Supplementary Note: Stepwise mutation of a 91-residue minibinder against tumor necrosis factor alpha-induced protein 8-like protein 3

The target was tumor necrosis factor alpha-induced protein 8-like protein 3, in a sequence assigned to Tetrapoda that may represent one domain of the protein. It belongs to a small family of helical proteins associated with the handling of lipid second messengers. All structures and outcomes below were computed, and none was measured in an assay.

Target sequence: MDTDSGDLSEGELSPEKEYNRNKKEAHKILKDLIKVAVKVGILYRNNQFSPEELEIVEKFRKRLNQTAMTAVSFYEVEYTFDKNVLSGLLHECKDLLHDLVQRHLTPKSHSRINRVFNHFADVDFLSALYSPEGNCRQYLKRICEGINKLLDDRII

The modelled site lay mostly on helices of the target, with Val77 and Asp82 in loops. It was mixed in character. Met69, Val72, Phe74, Val85 and Leu89 offered nonpolar surface, Tyr75 and Tyr79 added aromatic rings, and Glu76, Asp82 and Asp152 contributed negative charge.

Starting binder sequence: MSEREREVLELLKLFLEKIKEVLGDKYRSLVRYAEGFSYYQESKIGRGETITREDILEDFESFVDALSRKHPEISEKEIKELKEFLERLAR

Predicted complex (target, then binder):
């Protein structure tokens, strides 16, 4: 995001067109997230994970919890924001989830996992989302409210 | 793990314990933010960044200042208690 000064031309994405494209992309990511979460939840509820895989579940829960706390801390304590730290934590969560479901889910599901985590771990996305002077603070606030609710309900 | 890294991790533990002592009963979410801050600092160490005792103590002060600015509901007594603790750590 080099500028938001209204330096738009007919050949460039307007703010409105960029917003609409990002909204459609977000819907695709949300659908992928839901499909993966449901599949993992069914495996867990039906006791399909081996003892070794249950250890991976615990590692995944811990790393996801750490990532969530770090993400909301970066929102609350803005000067600490570090895109490379947050991206690294998200990639670690991605790798653990791949390992967890390796024997259970298809290559299509692994592609969904990649799309979800690569989207959120993208350092340009994180920089734009967290920018104090950017246009995304309201979206970040809503994301952090959702994360805090998940932490409060002990879901993550 | 180096001796310096162990000292910094111990200071992080002490800081988090103090935050929980002063704020934990009233302000569960602020404790969560301090836990996130601690994980962030641990991650920097884990990826090989050098963090000195002086660096982490400065970061503690900045963290307390940031909380104070965003959370005026925290009493002056609570902020003072945290700042006095940080002065003791710095000695």
């Amino acid at each position: 995001m080099d500028t938001d000064s209204g330096d738009l031309s007919e050949g460039e994405l307007s703010p409105e067109k960029e917003y609409n494209r990002n909204k459609k992309e977000a819907h695709k990511i949300l659908k992928d997230l839901i499909k993966v979460a449901v599949k993992v939840g069914i495996l867990y509820r039906n006791n399909q994970f081996s003892p070794e895989e249950l250890e991976i579940v615990e590692k995944f829960r811990k790393r996801l919890n750490q990532t969530a706390m770090t993400a909301v801390s970066f929102y609350e304590v803005e000067y600490t924001f570090d895109k490379n730290v947050l991206s690294g934590l998200l990639h670690e969560c991605k790798d653990l989830l791949h390992d967890l479901v390796q024997r259970h889910l298809t290559p299509k599901s692994h592609s969904r996992i990649n799309r979800v985590f690569n989207h959120f771990a993208d350092v340009d996305f994180l920089s734009a989302l967290y920018s104090p002077e950017g246009n995304c603070r309201q979206y970040l606030k809503r994301i952090c409210e959702g994360i805090n609710k998940l932490l409060d309900d002990r879901i993550i | 793990m180096s001796e310096r890294e162990r000292e910094v991790l111990e200071l992080l533990k002490l800081f988090l314990e103090k935050i929980k002592e002063v704020l934990g009963d009233k302000y569960r979410s602020l404790v969560r933010y301090a836990e996130g801050f601690s994980y962030y600092q641990e991650s920097k160490i884990g990826r090989g960044e050098t963090i000195t005792r002086e660096d982490i103590l400065e970061d503690f002060e900045s963290f307390v200042d940031a909380l104070s600015r965003k959370h005026p509901e925290i009493s002056e007594k609570e902020i003072k208690e945290l700042k006095e603790f940080l002065e003791r750590l710095a000695r």

The starting binder met this site mainly through its second and third helices. On helix 2, binder Arg32 paired with target Asp152, Tyr33 lay against Val72 and Glu76, and Tyr40 sat among Phe74, Thr80, Asp82 and Val85. On helix 3, binder Phe63 covered target Val77. In each round, mutations were made to the best design so far, called the template, and the result was compared with that template.

Round 1. Binder Ser43, on helix 2, was mutated to Ala. The modelled interface improved, and the mutant became the new template. Ser43 had made only a marginal contact with target Val85, and Ala43 did much the same. The contacts therefore accounted for little of the gain, although losing a polar hydroxyl beside a nonpolar valine may have helped.

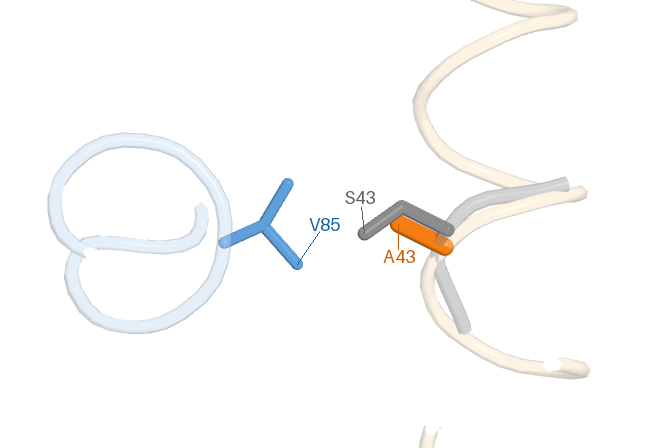
Close-up of Ser43 to Ala, with the old side chain in gray, the new one in orange and target residue Val85 in blue. In every panel, a dashed line is a polar contact in that particular model; the text follows the consensus of the predictions, so the two can differ.

Round 2. Three mutations were combined: Tyr33 to Trp and Gly36 to Asn on helix 2, and Phe63 to Trp on helix 3. The modelled interface deteriorated severely, and the template was retained. Tyr33 had rested on target Val72, Ser73 and Glu76, Gly36 had lightly approached Met69, Thr70 and Ser73, and Phe63 had covered Val77. The binder could no longer be placed reliably, so no new contacts could be read. All three replacements were bulkier, which may have crowded a close-fitting surface, but their separate effects were not resolved.

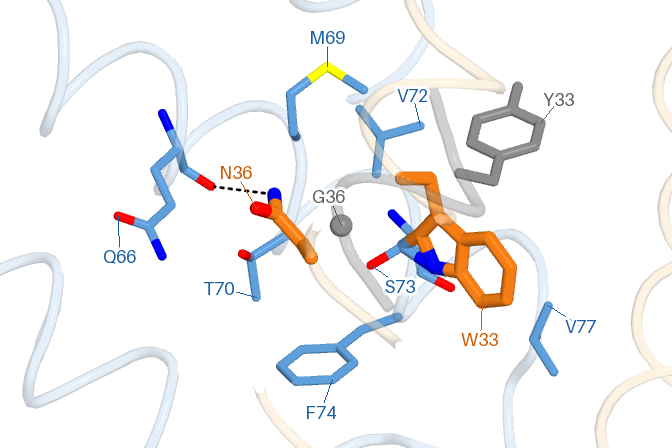
Close-up of Tyr33 to Trp and Gly36 to Asn, with target residues including Met69, Thr70, Val72 and Ser73.

Round 3. Tyr39 to His, on helix 2, was paired with Phe63 to Gln, on helix 3. The modelled interface again deteriorated severely, and the template stood. Tyr39 had packed against target Gln66 and Met69. Phe63 had packed against Val77, while its backbone hydrogen-bonded to Tyr79. Neither set of contacts could be traced in the mutant, whose position on the target was uncertain. Replacing an aromatic ring with a polar amide beside Val77 was a plausible cause, but this round could not separate it from the change at position 39.

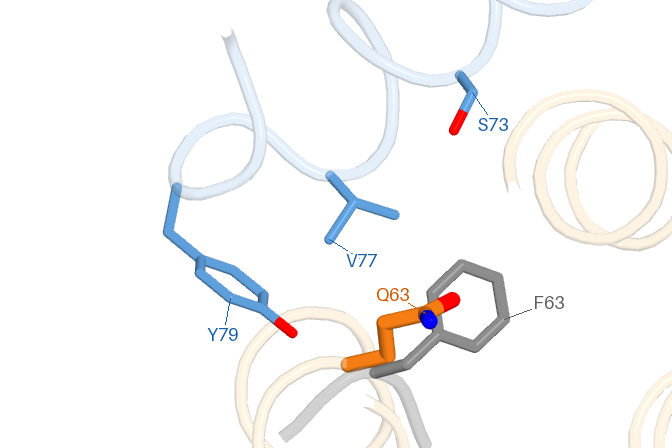
Close-up of Phe63 to Gln, with target residues Ser73, Val77 and Tyr79.

Round 4. Arg6, on helix 1 of the binder, was mutated to Lys. The modelled interface was essentially unchanged, and the template was kept. Neither side chain held a lasting contact with the target. The mutation also preserved the positive charge, so a neutral result was unsurprising.

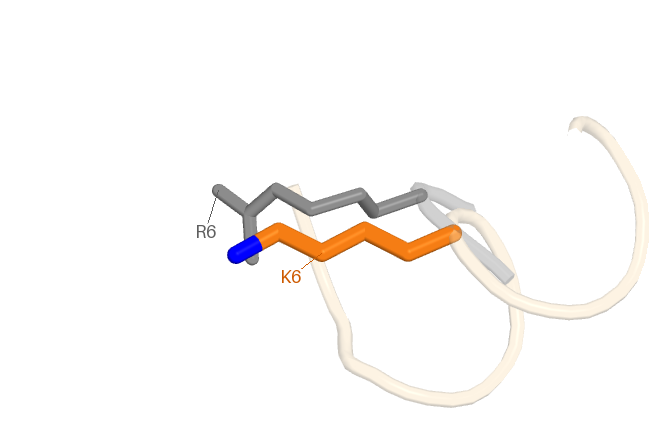
Close-up of Arg6 to Lys, where no target residue was close enough to be drawn.

Round 5. Phe37 to Met, on helix 2, was combined with Leu67 to Phe, on helix 3. The modelled interface deteriorated, though less drastically than in rounds 2 and 3, and the template was not replaced. Phe37 had packed against target Thr80, with its backbone hydrogen-bonded to Ser73, whereas Leu67 had only grazed Val77. The mutant's placement was too uncertain for its contacts to be interpreted. Both replacements were nonpolar, so a loss of hydrophobic character does not explain the result, and the responsible mutation remained unknown.

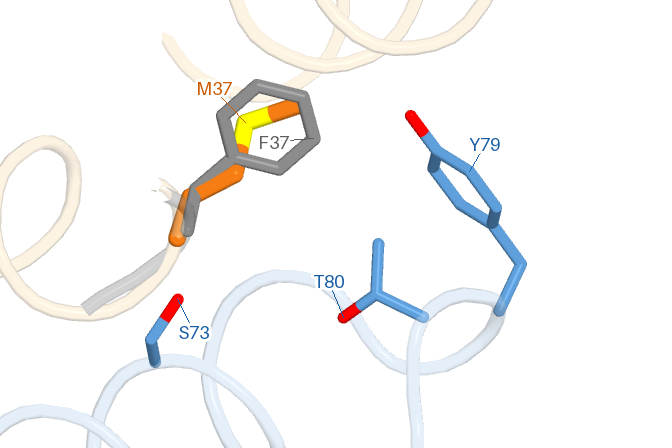
Close-up of Phe37 to Met, with target residues Ser73, Tyr79 and Thr80.

Round 6. The binder's own Glu78, on helix 4, was mutated to Ala; it should not be confused with Glu78 of the target. The modelled interface did not change appreciably, and the template remained in place. The glutamate had no stable contact with the target, and neither did the alanine. Removing its charge was apparently tolerated at this distance from the interface.

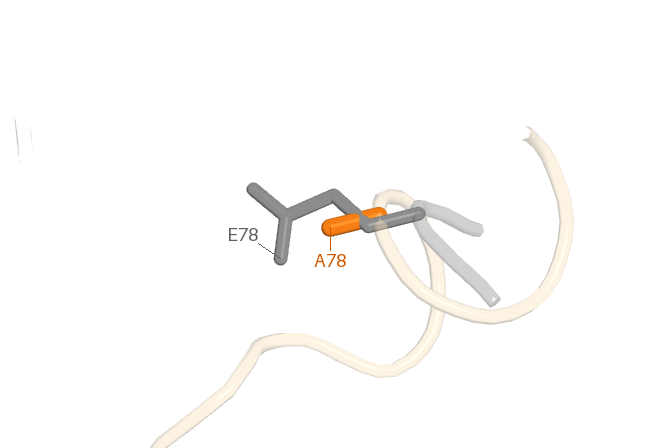
Close-up of Glu78 to Ala in the binder, where no target residue was close enough to be drawn.

Round 7. Tyr39 to His was tried again, this time with Lys44 to Arg, also on helix 2. The modelled interface improved greatly, and the double mutant became the new template. His39 kept the packing of Tyr39 against target Gln66 and Met69. Arg44 gained a slight contact with Val85, where Lys44 had had none that lasted. Nearby, the unmutated Arg47 gave up its salt bridge with Asp82 and packed against Asn84 instead. The contact changes were modest for so large a gain, and its source could not be assigned to either mutation. The round did show that His39 was compatible with a strong prediction, which shifted some suspicion for round 3 toward Gln63.

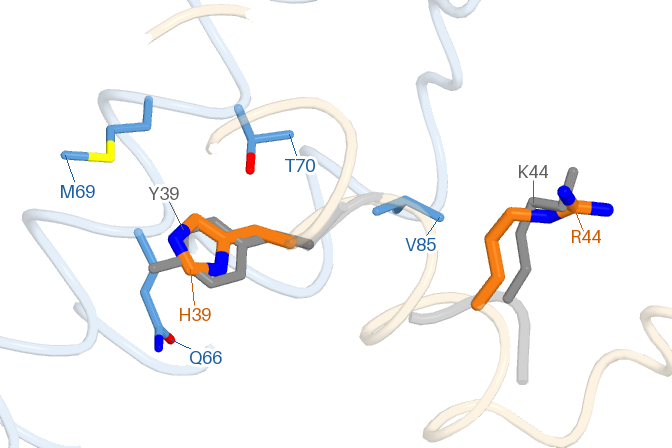
Close-up of Tyr39 to His and Lys44 to Arg, with target residues Gln66, Met69, Thr70 and Val85.

Round 8. Asp55, on helix 3, was mutated to Glu. The modelled interface improved, and the mutant was carried forward as the template. Neither acid had a stable contact with the target. The negative charge was conserved and only the side chain was longer, so any benefit was probably indirect, and the contacts did not reveal it.

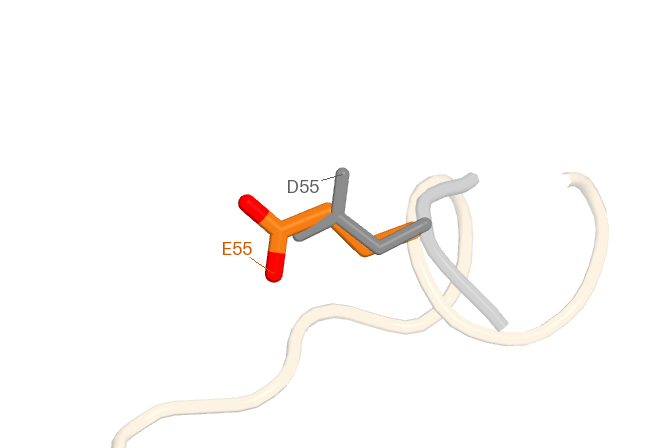
Close-up of Asp55 to Glu, where no target residue was close enough to be drawn.

Round 9. Arg47 to Thr, on helix 2, was joined to Asp59 to Met, on helix 3. The modelled interface stayed at about the same level, and the template was retained. Arg47 had packed against target Asn84 and Val85, and its side chain had hydrogen-bonded to the backbone of Asn84; Thr47 held none of this. At position 59, the backbone hydrogen bond to Tyr79 survived the mutation. Binder Tyr40 meanwhile gained packing against Thr80 and a hydrogen bond to Asp82, which may have offset the contacts lost by Arg47.

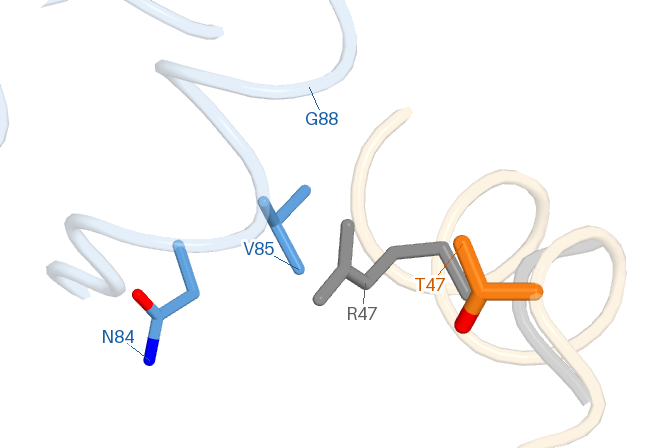
Close-up of Arg47 to Thr, with target residues Asn84, Val85 and Gly88.

Round 10. Two neighbors on helix 2 were changed together, Arg32 to Leu and Tyr33 to Trp. The modelled interface deteriorated severely, and the template stood. Arg32 had carried a salt bridge with target Asp152, a hydrogen bond to Asn148 and packing against Val72 and Leu151. Tyr33 had packed against Val72 and Glu76. No dependable placement was obtained for the mutant. Leucine cannot form a salt bridge, so the loss of charge pairing probably contributed, but Trp33 was present as well.

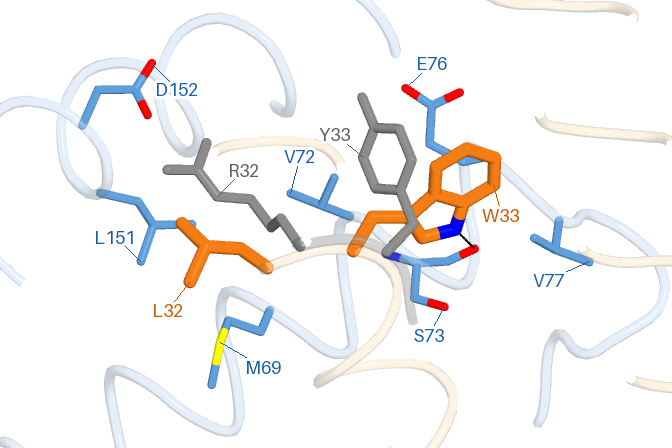
Close-up of Arg32 to Leu and Tyr33 to Trp, with target residues including Val72, Glu76, Leu151 and Asp152.

Round 11. Arg32 to Leu was next combined with Tyr40 to Asp, farther along helix 2. The modelled interface once more deteriorated severely, leaving the template as it was. Besides the Arg32 contacts with Asn148, Leu151 and Asp152, this pair altered the packing of Tyr40 against target Phe74, Asp82 and Val85. The model did not settle on a trustworthy arrangement. Asp40 offered no aromatic surface to Phe74 and Val85, a likely handicap, though one that could not be separated from the loss of Arg32.

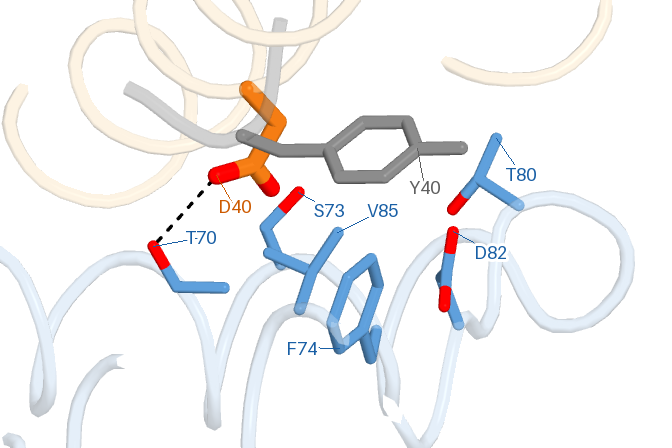
Close-up of Tyr40 to Asp, with target residues including Phe74, Thr80, Asp82 and Val85.

Round 12. Tyr40 to Phe and Ala43 to Tyr, on helix 2, were combined with Phe63 to Tyr, on helix 3. The modelled interface deteriorated severely, and the template was kept. Here the binding arrangement remained readable. Phe40 still packed against target Phe74 and Val85 but no longer against Asp82. Tyr63 preserved the contacts of Phe63 with Val77 and Tyr79. Ala43 had touched Leu89 alone, whereas Tyr43 reached Val85, Gly88, Leu89 and Glu92 and hydrogen-bonded to Glu92. At the same time, Arg47 lost its contacts with Asn84 and Val85. The bulky Tyr43 may have displaced Arg47, and its additional contacts did not rescue the prediction.

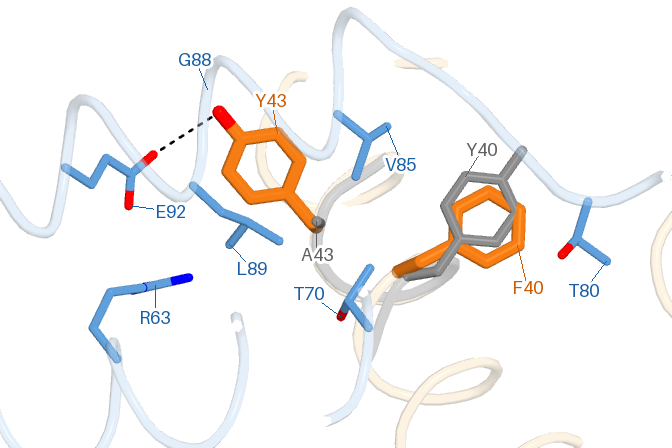
Close-up of Tyr40 to Phe and Ala43 to Tyr, with target residues including Val85, Gly88, Leu89 and Glu92.

Round 13. Three helix 2 positions were mutated together: Tyr33 to Pro, Glu35 to Arg and Tyr40 to Arg. The modelled interface deteriorated severely, and the template did not change. The original residues had packed against Val72 and Glu76, against Met69, and against Phe74, Asp82 and Val85 of the target, respectively. None of these contacts could be followed in the poorly defined mutant complex. Proline is generally unfavorable within a helix, so Pro33 may have disturbed the segment carrying much of the interface, but the other two mutations could also have contributed.

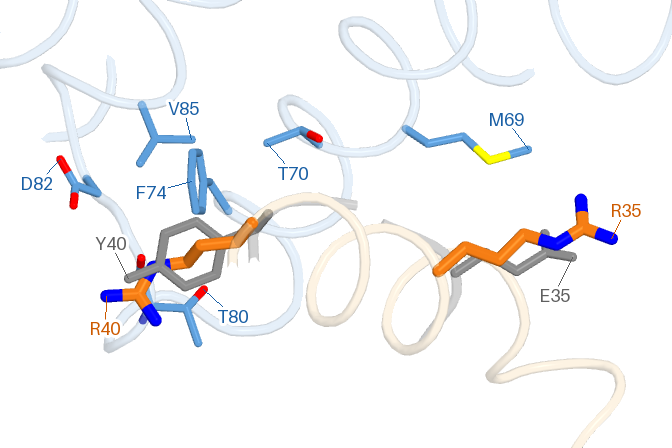
Close-up of Glu35 to Arg and Tyr40 to Arg, with target residues including Met69, Phe74, Asp82 and Val85.

Round 14. Leu57, on helix 3, was mutated to Ile. The modelled interface deteriorated, and the template was retained. Neither residue had a stable contact with the target, and both are nonpolar and similar in size. The contacts gave no explanation; an effect on packing within the binder was possible but was not shown.

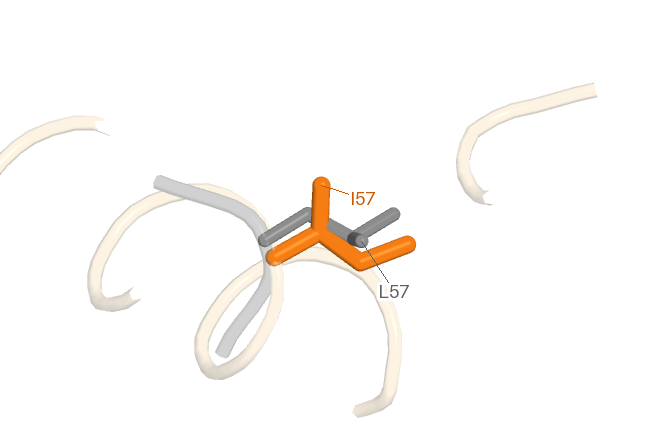
Close-up of Leu57 to Ile, where no target residue was close enough to be drawn.

Round 15. Arg47 was mutated to Gln, with no accompanying change. The modelled interface deteriorated, and the template stayed in use. Gln47 hydrogen-bonded to the backbone of target Val85 but lost the packing of Arg47 against Asn84 and Val85. Elsewhere, Tyr33 gained a hydrogen bond to Glu76, Tyr40 gained one to Asp82, and the backbone of His39 gained one to Gln66, while Arg32 lost its packing against Val72. The shorter, uncharged side chain may have been a poorer fit, yet Thr47 had been tolerated alongside Met59 in round 9, so the need for arginine was not absolute.

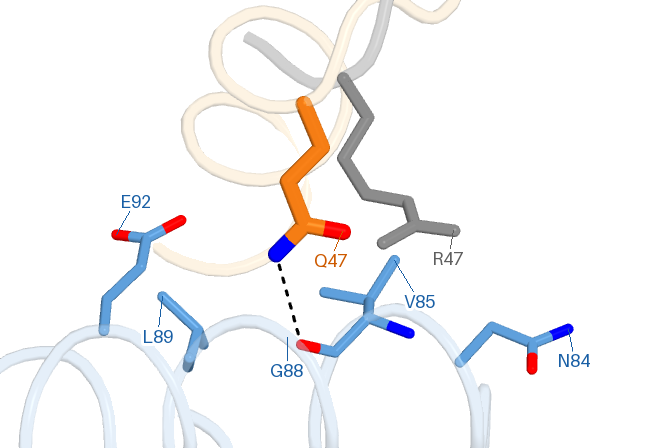
Close-up of Arg47 to Gln, with target residues including Asn84, Val85, Gly88 and Leu89.

Round 16. Ser29 to Leu, on helix 2, was introduced with Ile56 to Val and Ser62 to Asp, both on helix 3. The modelled interface improved, and the triple mutant became the new template. Leu29 acquired a faint contact with target Asn148, where Ser29 had had nothing stable. Position 56 stayed clear of the target before and after. Asp62 packed against Tyr79, as Ser62 had done. These small differences did not show which mutation was responsible for the gain.

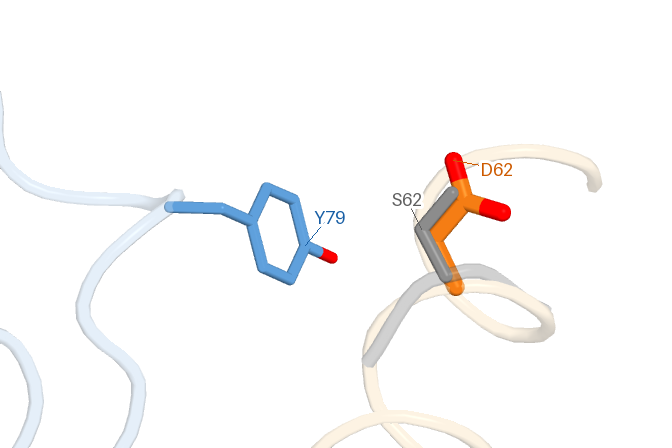
Close-up of Ser62 to Asp, with target residue Tyr79.

Round 17. Ala43 to Ile and Arg44 to Glu, adjacent on helix 2, were tested together. The modelled interface deteriorated severely, and the template was retained. Ala43 had packed against target Leu89, and Arg44 had made a slight contact with Val85. The mutant had no reliably predicted placement. Glu44 reversed a charge in a region that includes acidic Asp82, which may have been unfavorable, but the bulkier Ile43 was an equally open possibility.

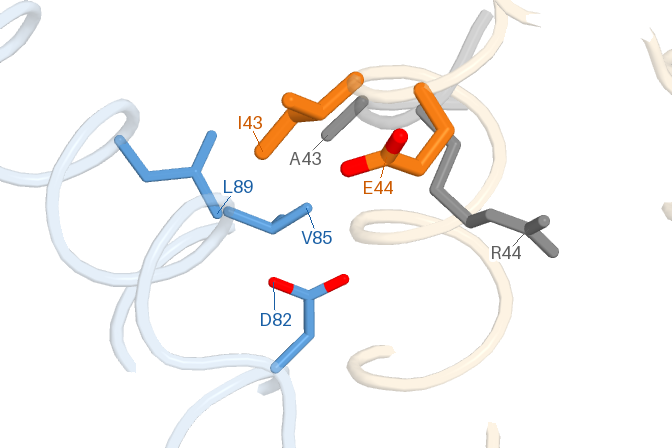
Close-up of Ala43 to Ile and Arg44 to Glu, with the variant laid onto the earlier design's pose and target residues Asp82, Val85 and Leu89.

Round 18. Arg32 to Glu and Tyr33 to Thr, on helix 2, were combined with Asp62 to Ser, on helix 3. The modelled interface deteriorated severely, and the template was not replaced. Glu32 lay near target Asp152, so a salt bridge gave way to two like charges, probably a substantial penalty. Thr33 still touched Ser73 and Glu76 and reached Val77, but it lost Val72 and the backbone hydrogen bond to Ser73. Ser62 no longer held Tyr79, and Arg47 lost its packing against Asn84. The individual contributions were not separated.

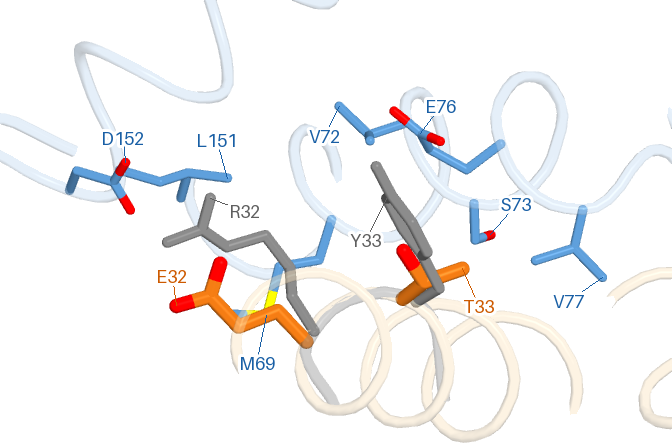
Close-up of Arg32 to Glu and Tyr33 to Thr, with target residues including Val72, Ser73, Glu76 and Asp152.

The best design overall was the template established in round 16. It differed from the starting binder by Ser29 to Leu, Tyr39 to His, Ser43 to Ala, Lys44 to Arg, Asp55 to Glu, Ile56 to Val and Ser62 to Asp. Its modelled interface was greatly improved over the start and was predicted with confidence. Arg32 retained its contacts with target Asp152 and Asn148, and Arg28 formed a second salt bridge with Asp152.

Final binder sequence: MSEREREVLELLKLFLEKIKEVLGDKYRLLVRYAEGFSHYQEARIGRGETITREEVLEDFEDFVDALSRKHPEISEKEIKELKEFLERLAR

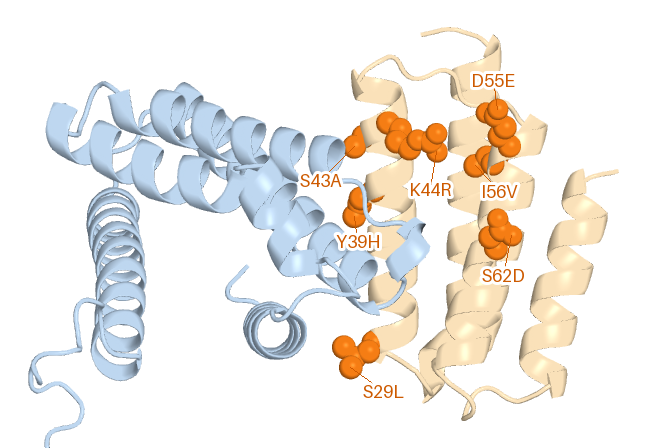
The whole final complex, with the target in pale blue, the binder in pale orange and the side chains that differ from the start shown as orange spheres.

What this target wants from a binder, according to the predictions, is a second helix that combines positive charge, aromatic surface and one small residue, supported by a third helix. At position 32, the predictions favored arginine, which can pair with target Asp152; leucine and glutamate appeared only in severely weakened designs, always with other mutations. Tyrosine was favored at position 33, beside Val72, Ser73 and Glu76, and at position 40, beside Phe74, Asp82 and Val85. No replacement at either position was tested alone, so their individual importance remains an inference.

Position 43, near Val85 and Leu89, favored a small nonpolar residue. Serine to alanine helped by itself, whereas tyrosine and isoleucine appeared only in combinations that fared far worse. Histidine at position 39 was compatible with the best predictions, although its benefit was never separated from that of Arg44. Arginine at position 47 was preferable to glutamine, but threonine was tolerated in company with Met59. Phenylalanine at position 63, against Val77, was retained throughout, while tryptophan, glutamine and tyrosine were seen only in failing combinations. Aspartate at position 62, against Tyr79, belonged to the best design, without proof that it was responsible.

The predictions advise against placing new negative charge near Asp152, and suggest similar caution near Asp82. They also give little support to bulk at position 43 or to several simultaneous changes among the central contact residues. Extra contacts were not a dependable guide, as Tyr43 showed. Positions away from the target also deserve testing one at a time: Asp55 to Glu helped, Leu57 to Ile hurt, and the mutations at Arg6 and the binder's Glu78 made little difference.